The target is the Stage 0 sporulation protein A homolog from Oscillospiraceae, possibly a single domain of it.

Target sequence: MEILLVDDERLARACTQSMLEEILSGVEVRFHHASTAAQALEWLEDRGAPDLAIVDYKMPKCSGLELVERAGPCCPGTVWVLLSGYDLADERSRIEAAGVRFTLSKPAGVEEFSTVVSHIWGNGGAMP

Starting nanobody (VHH) binder, numbered sequentially along the chain: QVQLVETGGGLVQAGGSLRLSCAASGNISSIKVYGWFRQAPGKQRELVAAILDNGNTVYADSVKGRFTISRDNTKGSVYLQMNSLKPEDTAVYYCAALTGSYNYDEFDYWGRGTQVTVSS

Computed backbone of the complex, before any changes:
């Protein structure tokens, strides 16, 4: 299972990884880190699509929503999760059109990420 | 309900070393993340290093390979070993703690800071 974490804050990515490691205990998972949308796009071109991508909305130069808009067509099997500290009600049409499966409000914790994981695997997907 | 006290700051010549200590007291078992931050005059406070209670560490690019964060969970102490110090490392260094969960947004508790001055 391949997970991509995109956030310009290293500590935020480390905390998210630690939460997912607890939720996915006993599952073989590889985490990939990007601090910018550009780094994320390079990784996607090189390595192909992850199973899950967790993307921070607010990043310098290129927002997480813009990243999903650009990458989504090339990653049809990827579950896209957008993290935001902002109310994104005005962006709902763009979020849906981009193919974002989940939008989580910051701070997102174990309960929120457990819900995401359960929808991915609980809907007939086998947990690895 | 957590208090943090930094020690170990001071004046050191470029290329030298310092070891910062942060003593935590109170409900230290609730601490999930310790962080070291620094603020130079006229600049914004920035993360230097963090250590999670599972042992994972994070470093700023400007200090990676030179600084090492470590912790003693039984004593509630966290340390920052600073080697190969440069004048641009001059700042007030703050210890911080996040409690309860990894729900990172803001650190809950902060020390008063300790001054580090690196002379040319």
């Amino acid at each position: 299972m391949e997970i991509l974490l995109v956030d310009d804050e290293r500590l935020a990515r480390a905390c998210t990884q630690s939460m997912l490691e607890e939720i996915l205990s006993g599952v073989e998972v590889r985490f990939h880190h990007a601090s910018t949308a550009a780094q994320a796009l390079e990784w996607l071109e090189d390595r192909g699509a992850p199973d899950l991508a967790i993307v921070d909305y607010k990043m310098p130069k290129c927002s997480g929503l813009e990243l999903v808009e650009r990458a989504g067509p090339c990653c049809p099997g990827t579950v896209w999760v957008l993290l935001s500290g902002y109310d994104l009600a005005d962006e709902r049409s763009r979020i849906e059109a981009a193919g974002v499966r989940f939008t989580l409000s910051k701070p997102a914790g174990v309960e929120e990420f457990s819900t995401v994981v359960s929808h991915i695997w609980g809907n007939g997907g086998a947990m690895p | 309900q957590v208090q943090l006290v930094e020690t170990g700051g001071g004046l050191v010549q470029a290329g030298g070393s310092l070891r910062l200590s942060c003593a935590a007291s109170g409900n230290i078992s609730s601490i999930k993340v310790y962080g070291w931050f620094r603020q130079a005059p006229g600049k914004q406070r920035e993360l230097v290093a963090a250590i999670l209670d599972n042992g994972n560490t994070v470093y700023a690019d400007s200090v990676k390979g030179r600084f090492t964060i470590s912790r003693d969970n039984t004593k509630g102490s966290v340390y920052l070993q600073m080697n190969s110090l440069k004048p641009e490392d001059t700042a007030v260094y703050y210890c911080a703690a996040l409690t309860g969960s990894y729900n990172y947004d803001e650190f809950d508790y902060w020390g008063r800071g300790t001054q580090v001055t690196v002379s040319s």

All structures and outcomes here are computed rather than measured, so experiments might show different effects on binding.

## Candidate 1: Y102A

In the starting design, which is the first baseline, Y102 of the binder's CDR3 rests against the target's helical residues C15, S18 and M19. Y102A is predicted to destabilize the complex greatly, and the mutant cannot be placed reliably on the target. A methyl group probably leaves bare the largely nonpolar patch that the ring covered.

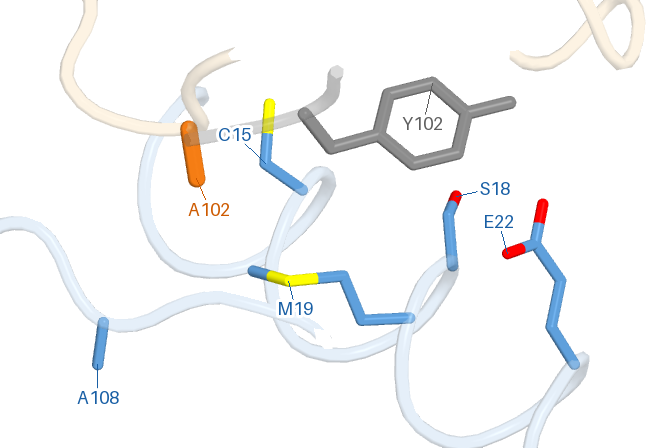
Y102A laid onto the earlier design's pose near target C15, S18 and M19, with the old side chain gray, the new one orange and target residues blue. Dashes in these pictures mark polar contacts in a single prediction; the text goes by what most predictions agree on, which may be fewer bonds.

## Candidate 2: N56I + S101Y + D105E

N56 in CDR2 grazes target S18 and E21. In CDR3, S101 has no consistent partner, and D105 lies against target P107. The candidate comes out far ahead in the prediction and becomes the baseline.

Y101 now covers target C15, S18 and M19, while the binder's Y102 leaves C15 and S18 for the target's loop residue P107. E105 forms a salt bridge with target K106, and I56 makes only light contact. The new ring and salt bridge plausibly outweigh two like-charge approaches, E105 to target E9 and binder K64 to target R10, though this comparison cannot divide the credit.

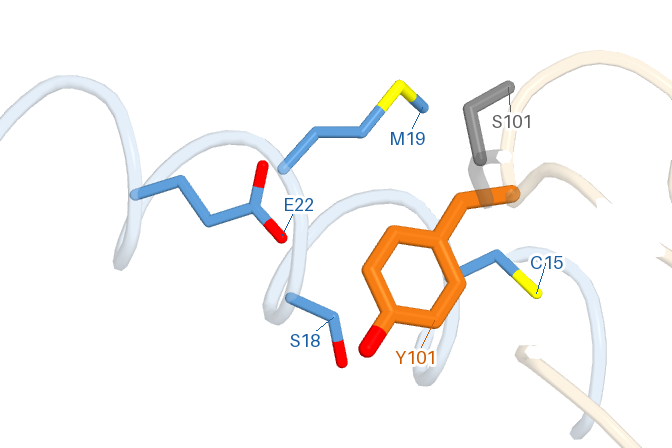
S101Y near target C15, S18, M19 and E22, with the old binder laid onto the new pose.

## Candidate 3: N54H

The CDR2 residue N54 hydrogen-bonds to target S18. With N54H, the binder scores far below the baseline. Histidine only brushes target S18 and E22, and the bond is gone, perhaps because the bulkier ring cannot put a polar atom where the amide did.

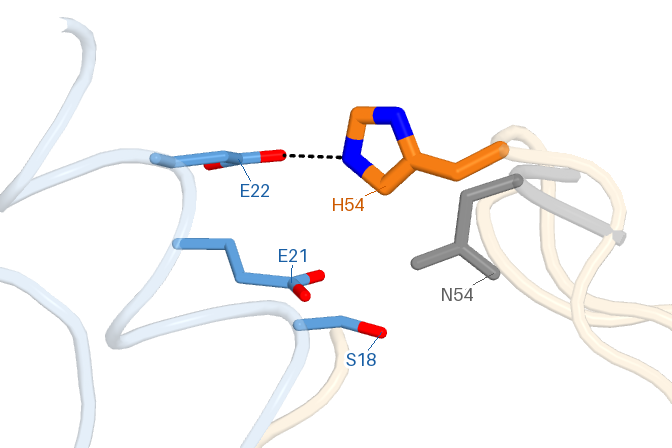
N54H beside target S18, E21 and E22.

## Candidate 4: N54S + I56Q

These mutations replace N54, with its bond to target S18, and I56, which skims target A14, Q17 and S18. The result is a poorer predicted binder.

S54 keeps the bond to S18. Q56 lies against target A14 and Q17 and hydrogen-bonds to S18 and the A14 backbone. These contacts do not explain the decline, a reminder that added hydrogen bonds need not improve a design.

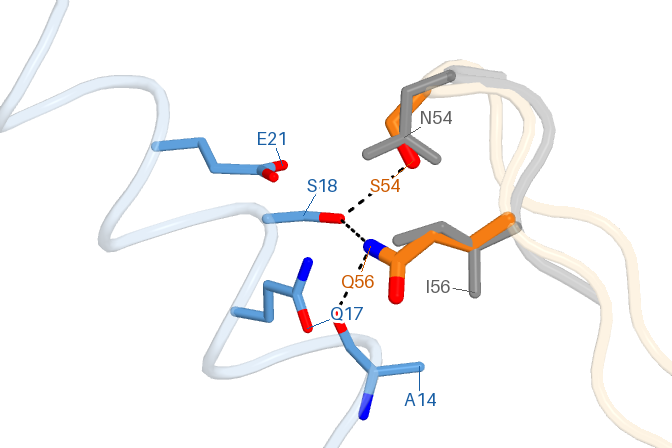
N54S + I56Q with target A14, Q17, S18 and E21.

## Candidate 5: I56N + Y101L

I56, in light contact with the target helix, reverts to asparagine, and leucine replaces the Y101 ring that covers target C15, S18 and M19. The pair comes out behind in the prediction.

N56 finds no lasting partner. L101 reaches target C15 and M19 but not S18, and a salt bridge from binder K32 to target E22 disappears. Leucine may cover this surface less fully than tyrosine, although position 56 could contribute too.

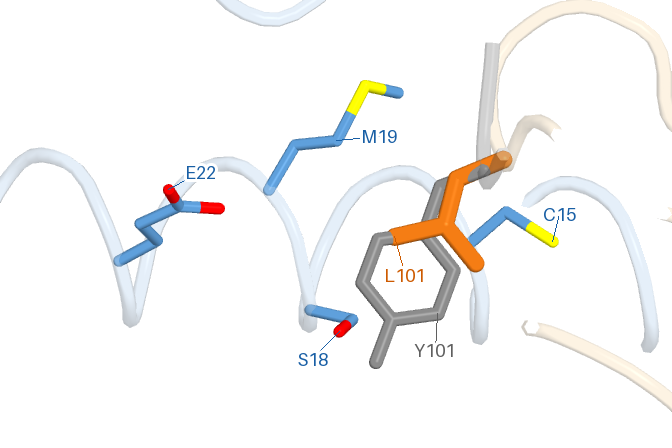
Y101L near target C15, S18, M19 and E22.

## Candidate 6: V33I + Y101F

V33 in CDR1, which grazes target L11 and C15, gains a carbon, while Y101 over target C15, S18 and M19 loses its hydroxyl. Together they are predicted to destabilize the complex severely.

I33 makes the same faint contacts, but F101 retains only target M19. Binder N54 gains a hydrogen bond to target E21, and E105 loses its bridge to target K106. Either the hydroxyl helps position the ring, or the larger residue at 33 displaces CDR3, or both.

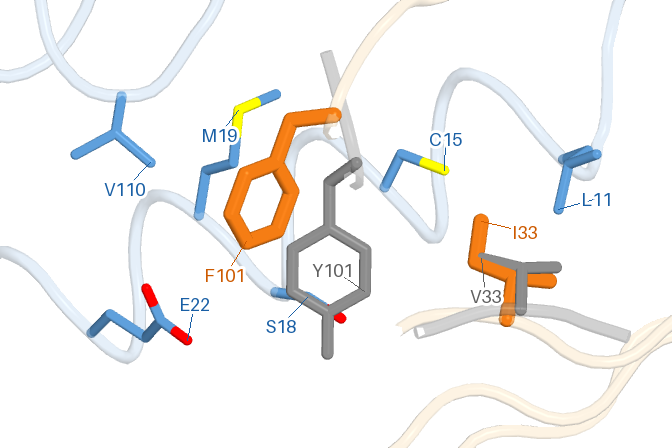
V33I + Y101F with target L11, C15, S18 and M19.

## Candidate 7: Y104L

Y104 in CDR3 nestles against target L11, A12 and C15. Y104L makes a much poorer predicted binder.

Leucine contacts target P107 instead, while binder Y102 loses P107 and E105 loses its bridge to target K106. The broad tyrosine ring appears to anchor CDR3, a job that leucine's hydrophobicity alone does not do.

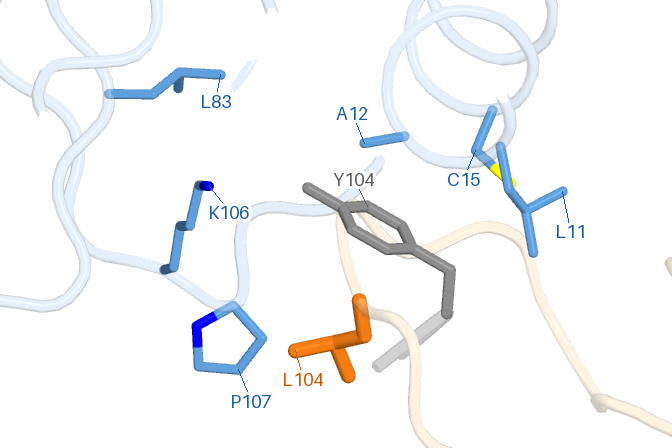
Y104L among target L11, A12, C15, K106 and P107.

## Candidate 8: Y101N + Y102F

Both neighboring tyrosines change: Y101 on target C15, S18 and M19, and Y102 on target P107. This candidate scores well below the baseline.

N101 only skims the target loop at A108 and G109, and F102 moves onto C15 and M19. CDR2 gains some contacts, but its D53 comes near the like-charged target E22. A small amide seems ill suited to the nonpolar patch, and the neighboring ring may be an incomplete stand-in.

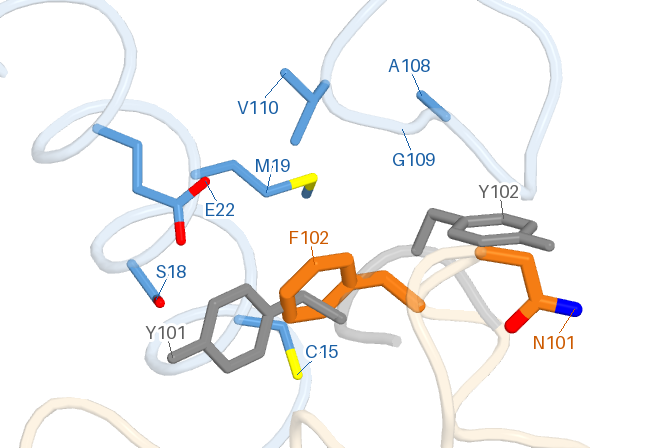
Y101N + Y102F near target C15, S18, M19, A108 and G109.

## Candidate 9: Y101R

Here the only mutation is at Y101, the ring over target C15, S18 and M19. Arginine falls far behind in the prediction.

R101 leaves the helix and brushes target P107, A108 and G109. Binder Y104 loses target C15, and E105 loses target K106. A charged side chain is probably unwelcome on the cysteine and methionine surface, and its departure seems to unsettle the rest of CDR3.

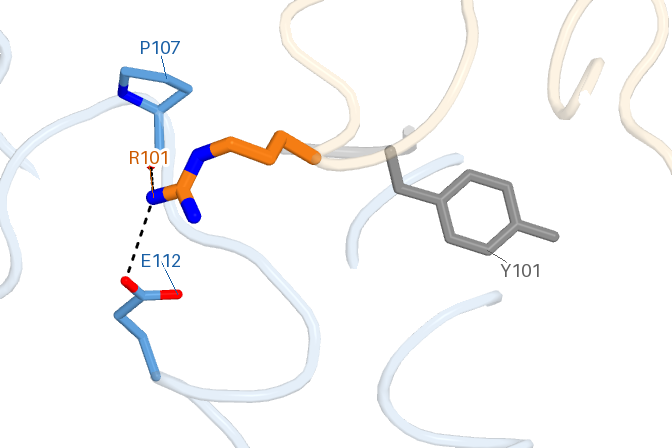
Y101R near target P107 and E112, with the old binder laid onto the new pose.

## Candidate 10: V33P + Y101L + Y104M

V33 lightly touches target L11 and C15, Y101 covers target C15, S18 and M19, and Y104 meets target L11, A12 and C15. Replacing all three gives a far poorer predicted binder, with no dependable binding geometry. Losing both rings could be enough, though proline may also distort the backbone at 33.

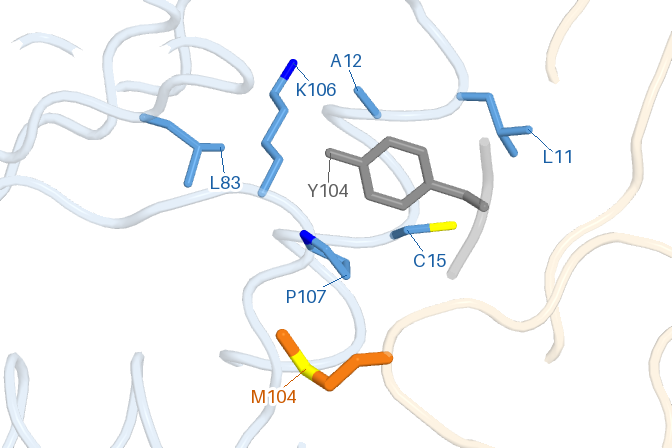
Y104M laid onto the earlier design's pose near target L11, A12, C15 and P107.

## Candidate 11: L52V + V58I

In CDR2, L52 sits against target A14 and C15, and V58 against target R10 and L11. The combination is predicted to destabilize the complex.

I58 keeps the same partners, whereas V52 makes only glancing contacts. The binder's hydrogen bonds rearrange, with D53 taking target S18 and N54 turning to target E21. Framework L47 loses target L11, and the E105 bridge to target K106 breaks. Valine may be too short at 52, or the larger I58 may shift the fit.

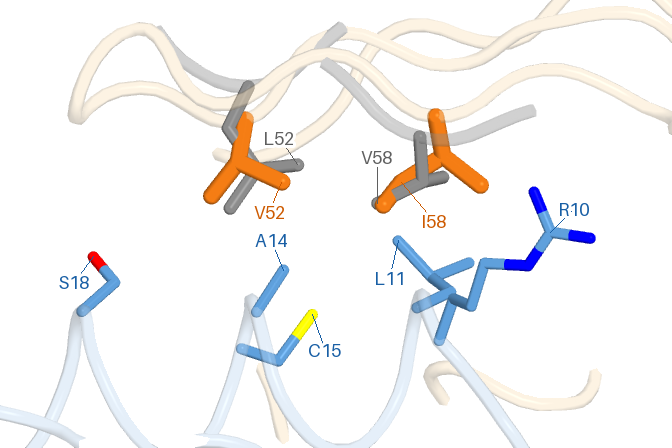
L52V + V58I with target R10, L11, A14, C15 and S18.

## Candidate 12: A50V + F107D

Both binder positions face target L11: A50 in CDR2 grazes it, and F107 in CDR3 presses against it. The mutant comes out far behind in the prediction, and its placement is uncertain. A carboxylate beside leucine is a likely liability, and valine might add crowding, but the two effects are not separated.

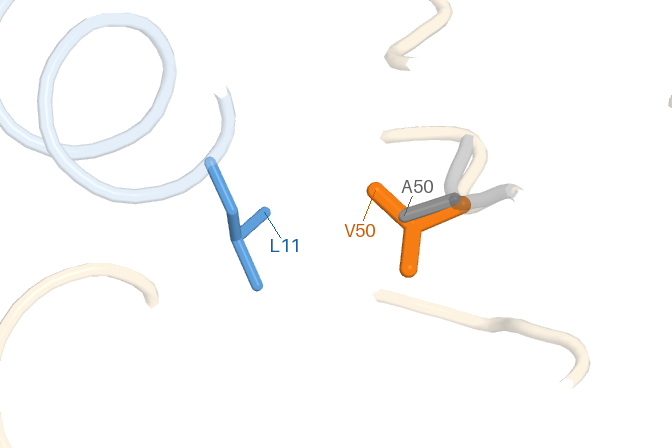
A50V laid onto the earlier design's pose beside target L11.

## Candidate 13: L52F + V58A + Y101L

L52 contacts target A14 and C15, V58 contacts target R10 and L11, and Y101 covers target C15, S18 and M19. This set scores far below the baseline and yields no trustworthy model of the complex. Enlarging one hydrophobic side chain while shrinking the others probably spoils the fit along the helix.

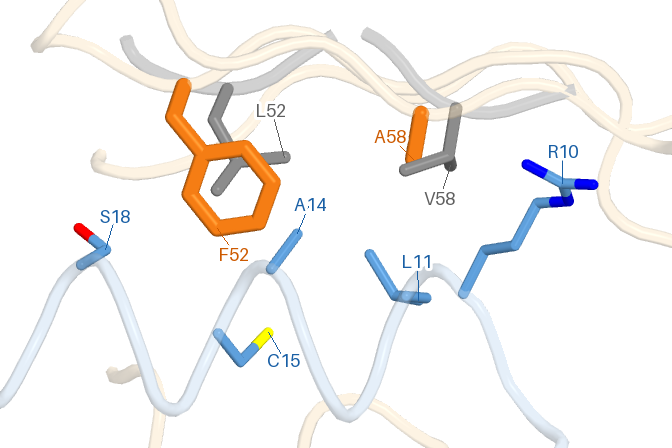
L52F + V58A near target R10, L11, A14, C15 and S18.

## Candidate 14: L52P + Y101W + Y102V

The mutations fall on L52 beside target A14 and C15, Y101 over target C15, S18 and M19, and Y102 against target P107. They are predicted to destabilize the complex heavily, and no reliable arrangement emerges. Proline could disrupt CDR2 and tryptophan could be oversized, but neither can be blamed individually.

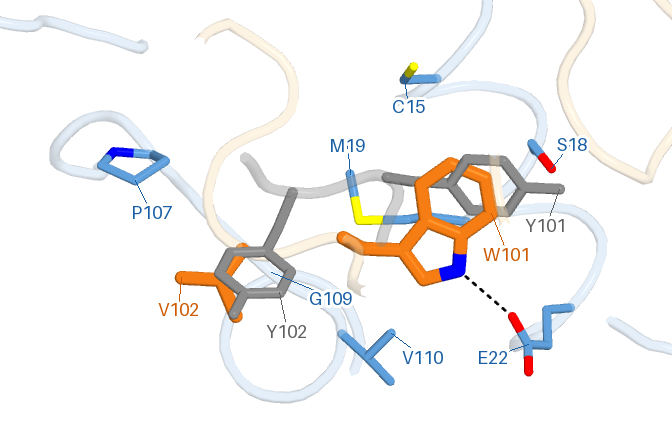
Y101W + Y102V near target C15, S18, M19 and P107.

## Candidate 15: E105D

E105 forms a salt bridge with target K106 while lying near target E9. Returning it to aspartate gives a poorer predicted binder.

D105 stays close to E9 but loses the bridge. Shorter by one methylene, it apparently keeps the repulsion without reaching the compensating charge. This isolates a benefit of glutamate, one of the mutations in candidate 2.

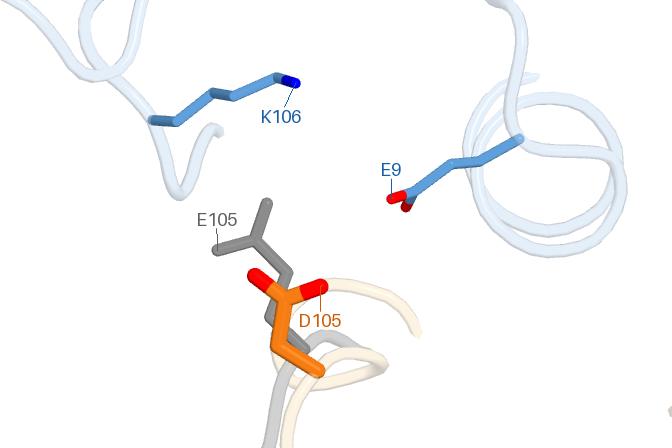
E105D with target E9 and K106.

## Candidate 16: Y102A

The mutation from candidate 1 returns, but Y102 now lies against target P107. This time it comes out ahead in the prediction and joins the baseline.

A102 lightly touches target M19 and the loop from P107 to G109, and binder K64 no longer sits near the like-charged target R10. With Y101 covering the helix patch, the second ring is probably redundant, and removing it may let CDR3 settle. The same mutation can have opposite effects in different backgrounds.

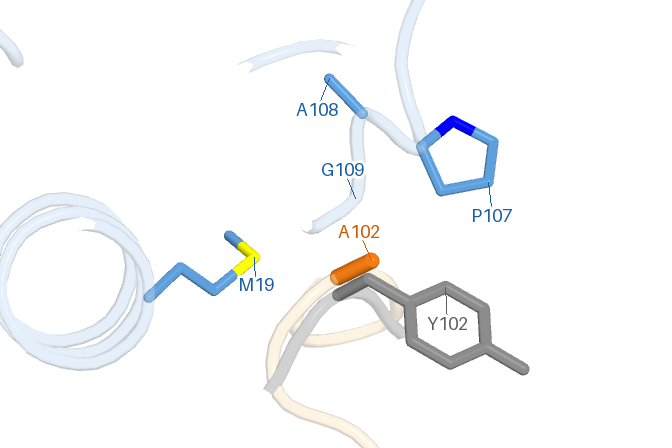
Y102A near target M19, P107, A108 and G109.

## Candidate 17: I56D + G100N

I56 skims target A14, Q17, S18 and E21, while G100 in CDR3 has no regular partner. The pair is predicted to stabilize the complex, and both mutations are kept.

Neither new residue holds a contact with the target, so contacts do not explain the gain. Aspartate may suit an exposed site better than isoleucine, or asparagine may restrict the loop's flexibility.

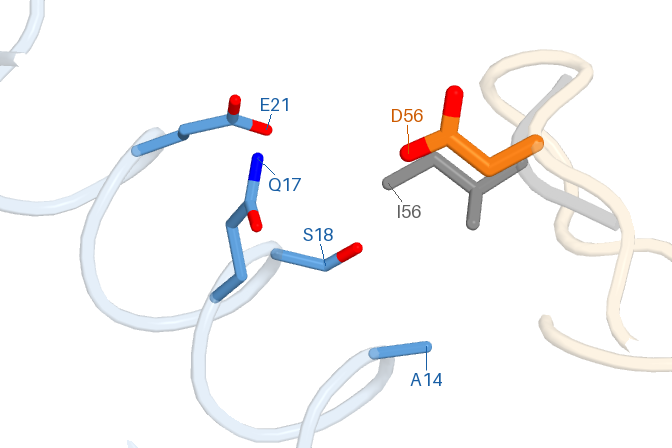
I56D near target A14, Q17, S18 and E21.

## What the predictions favor

Candidate 17 is the best design overall, a far better predicted binder than the start, with a confidently modelled interface. It carries N56D + G100N + S101Y + Y102A + D105E.

Final sequence: QVQLVETGGGLVQAGGSLRLSCAASGNISSIKVYGWFRQAPGKQRELVAAILDNGDTVYADSVKGRFTISRDNTKGSVYLQMNSLKPEDTAVYYCAALTNYANYEEFDYWGRGTQVTVSS

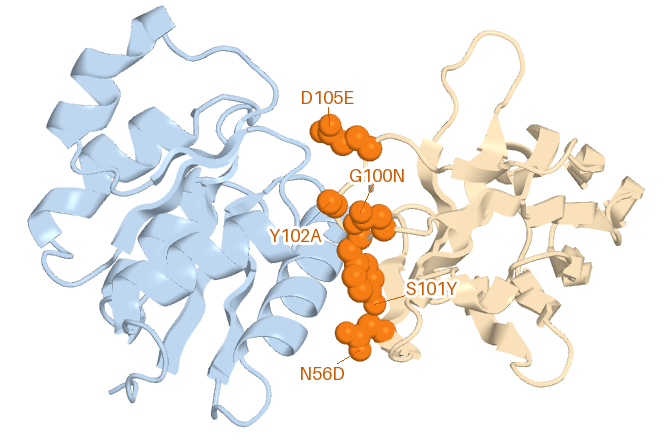
The final complex, with the target pale blue, the binder pale orange and side chains that differ from the start as orange spheres.

The predictions favor broad aromatic and aliphatic cover of the target helix. Binder Y101 lies over target C15, S18 and M19, and Y104 over target L11, A12 and C15. Every candidate replacing either tyrosine falls behind, although only Y101R and Y104L test this alone. Binder L47, V58 and F107 gather around target L11, and L52 meets target A14.

Charges complement this core: binder K32 pairs with target E22, D61 with target R10, and E105 with target K106, where the length of glutamate is preferred. Asparagine remains the favored choice among those tried at binder position 54. Position 102 does better with alanine once Y101 is present, and positions 56 and 100 accept polar residues that need not touch the target.

The predictions argue against putting charge on the nonpolar helix face, trading the key tyrosines for aliphatic residues, resizing several core side chains at once, or valuing added hydrogen bonds for their own sake.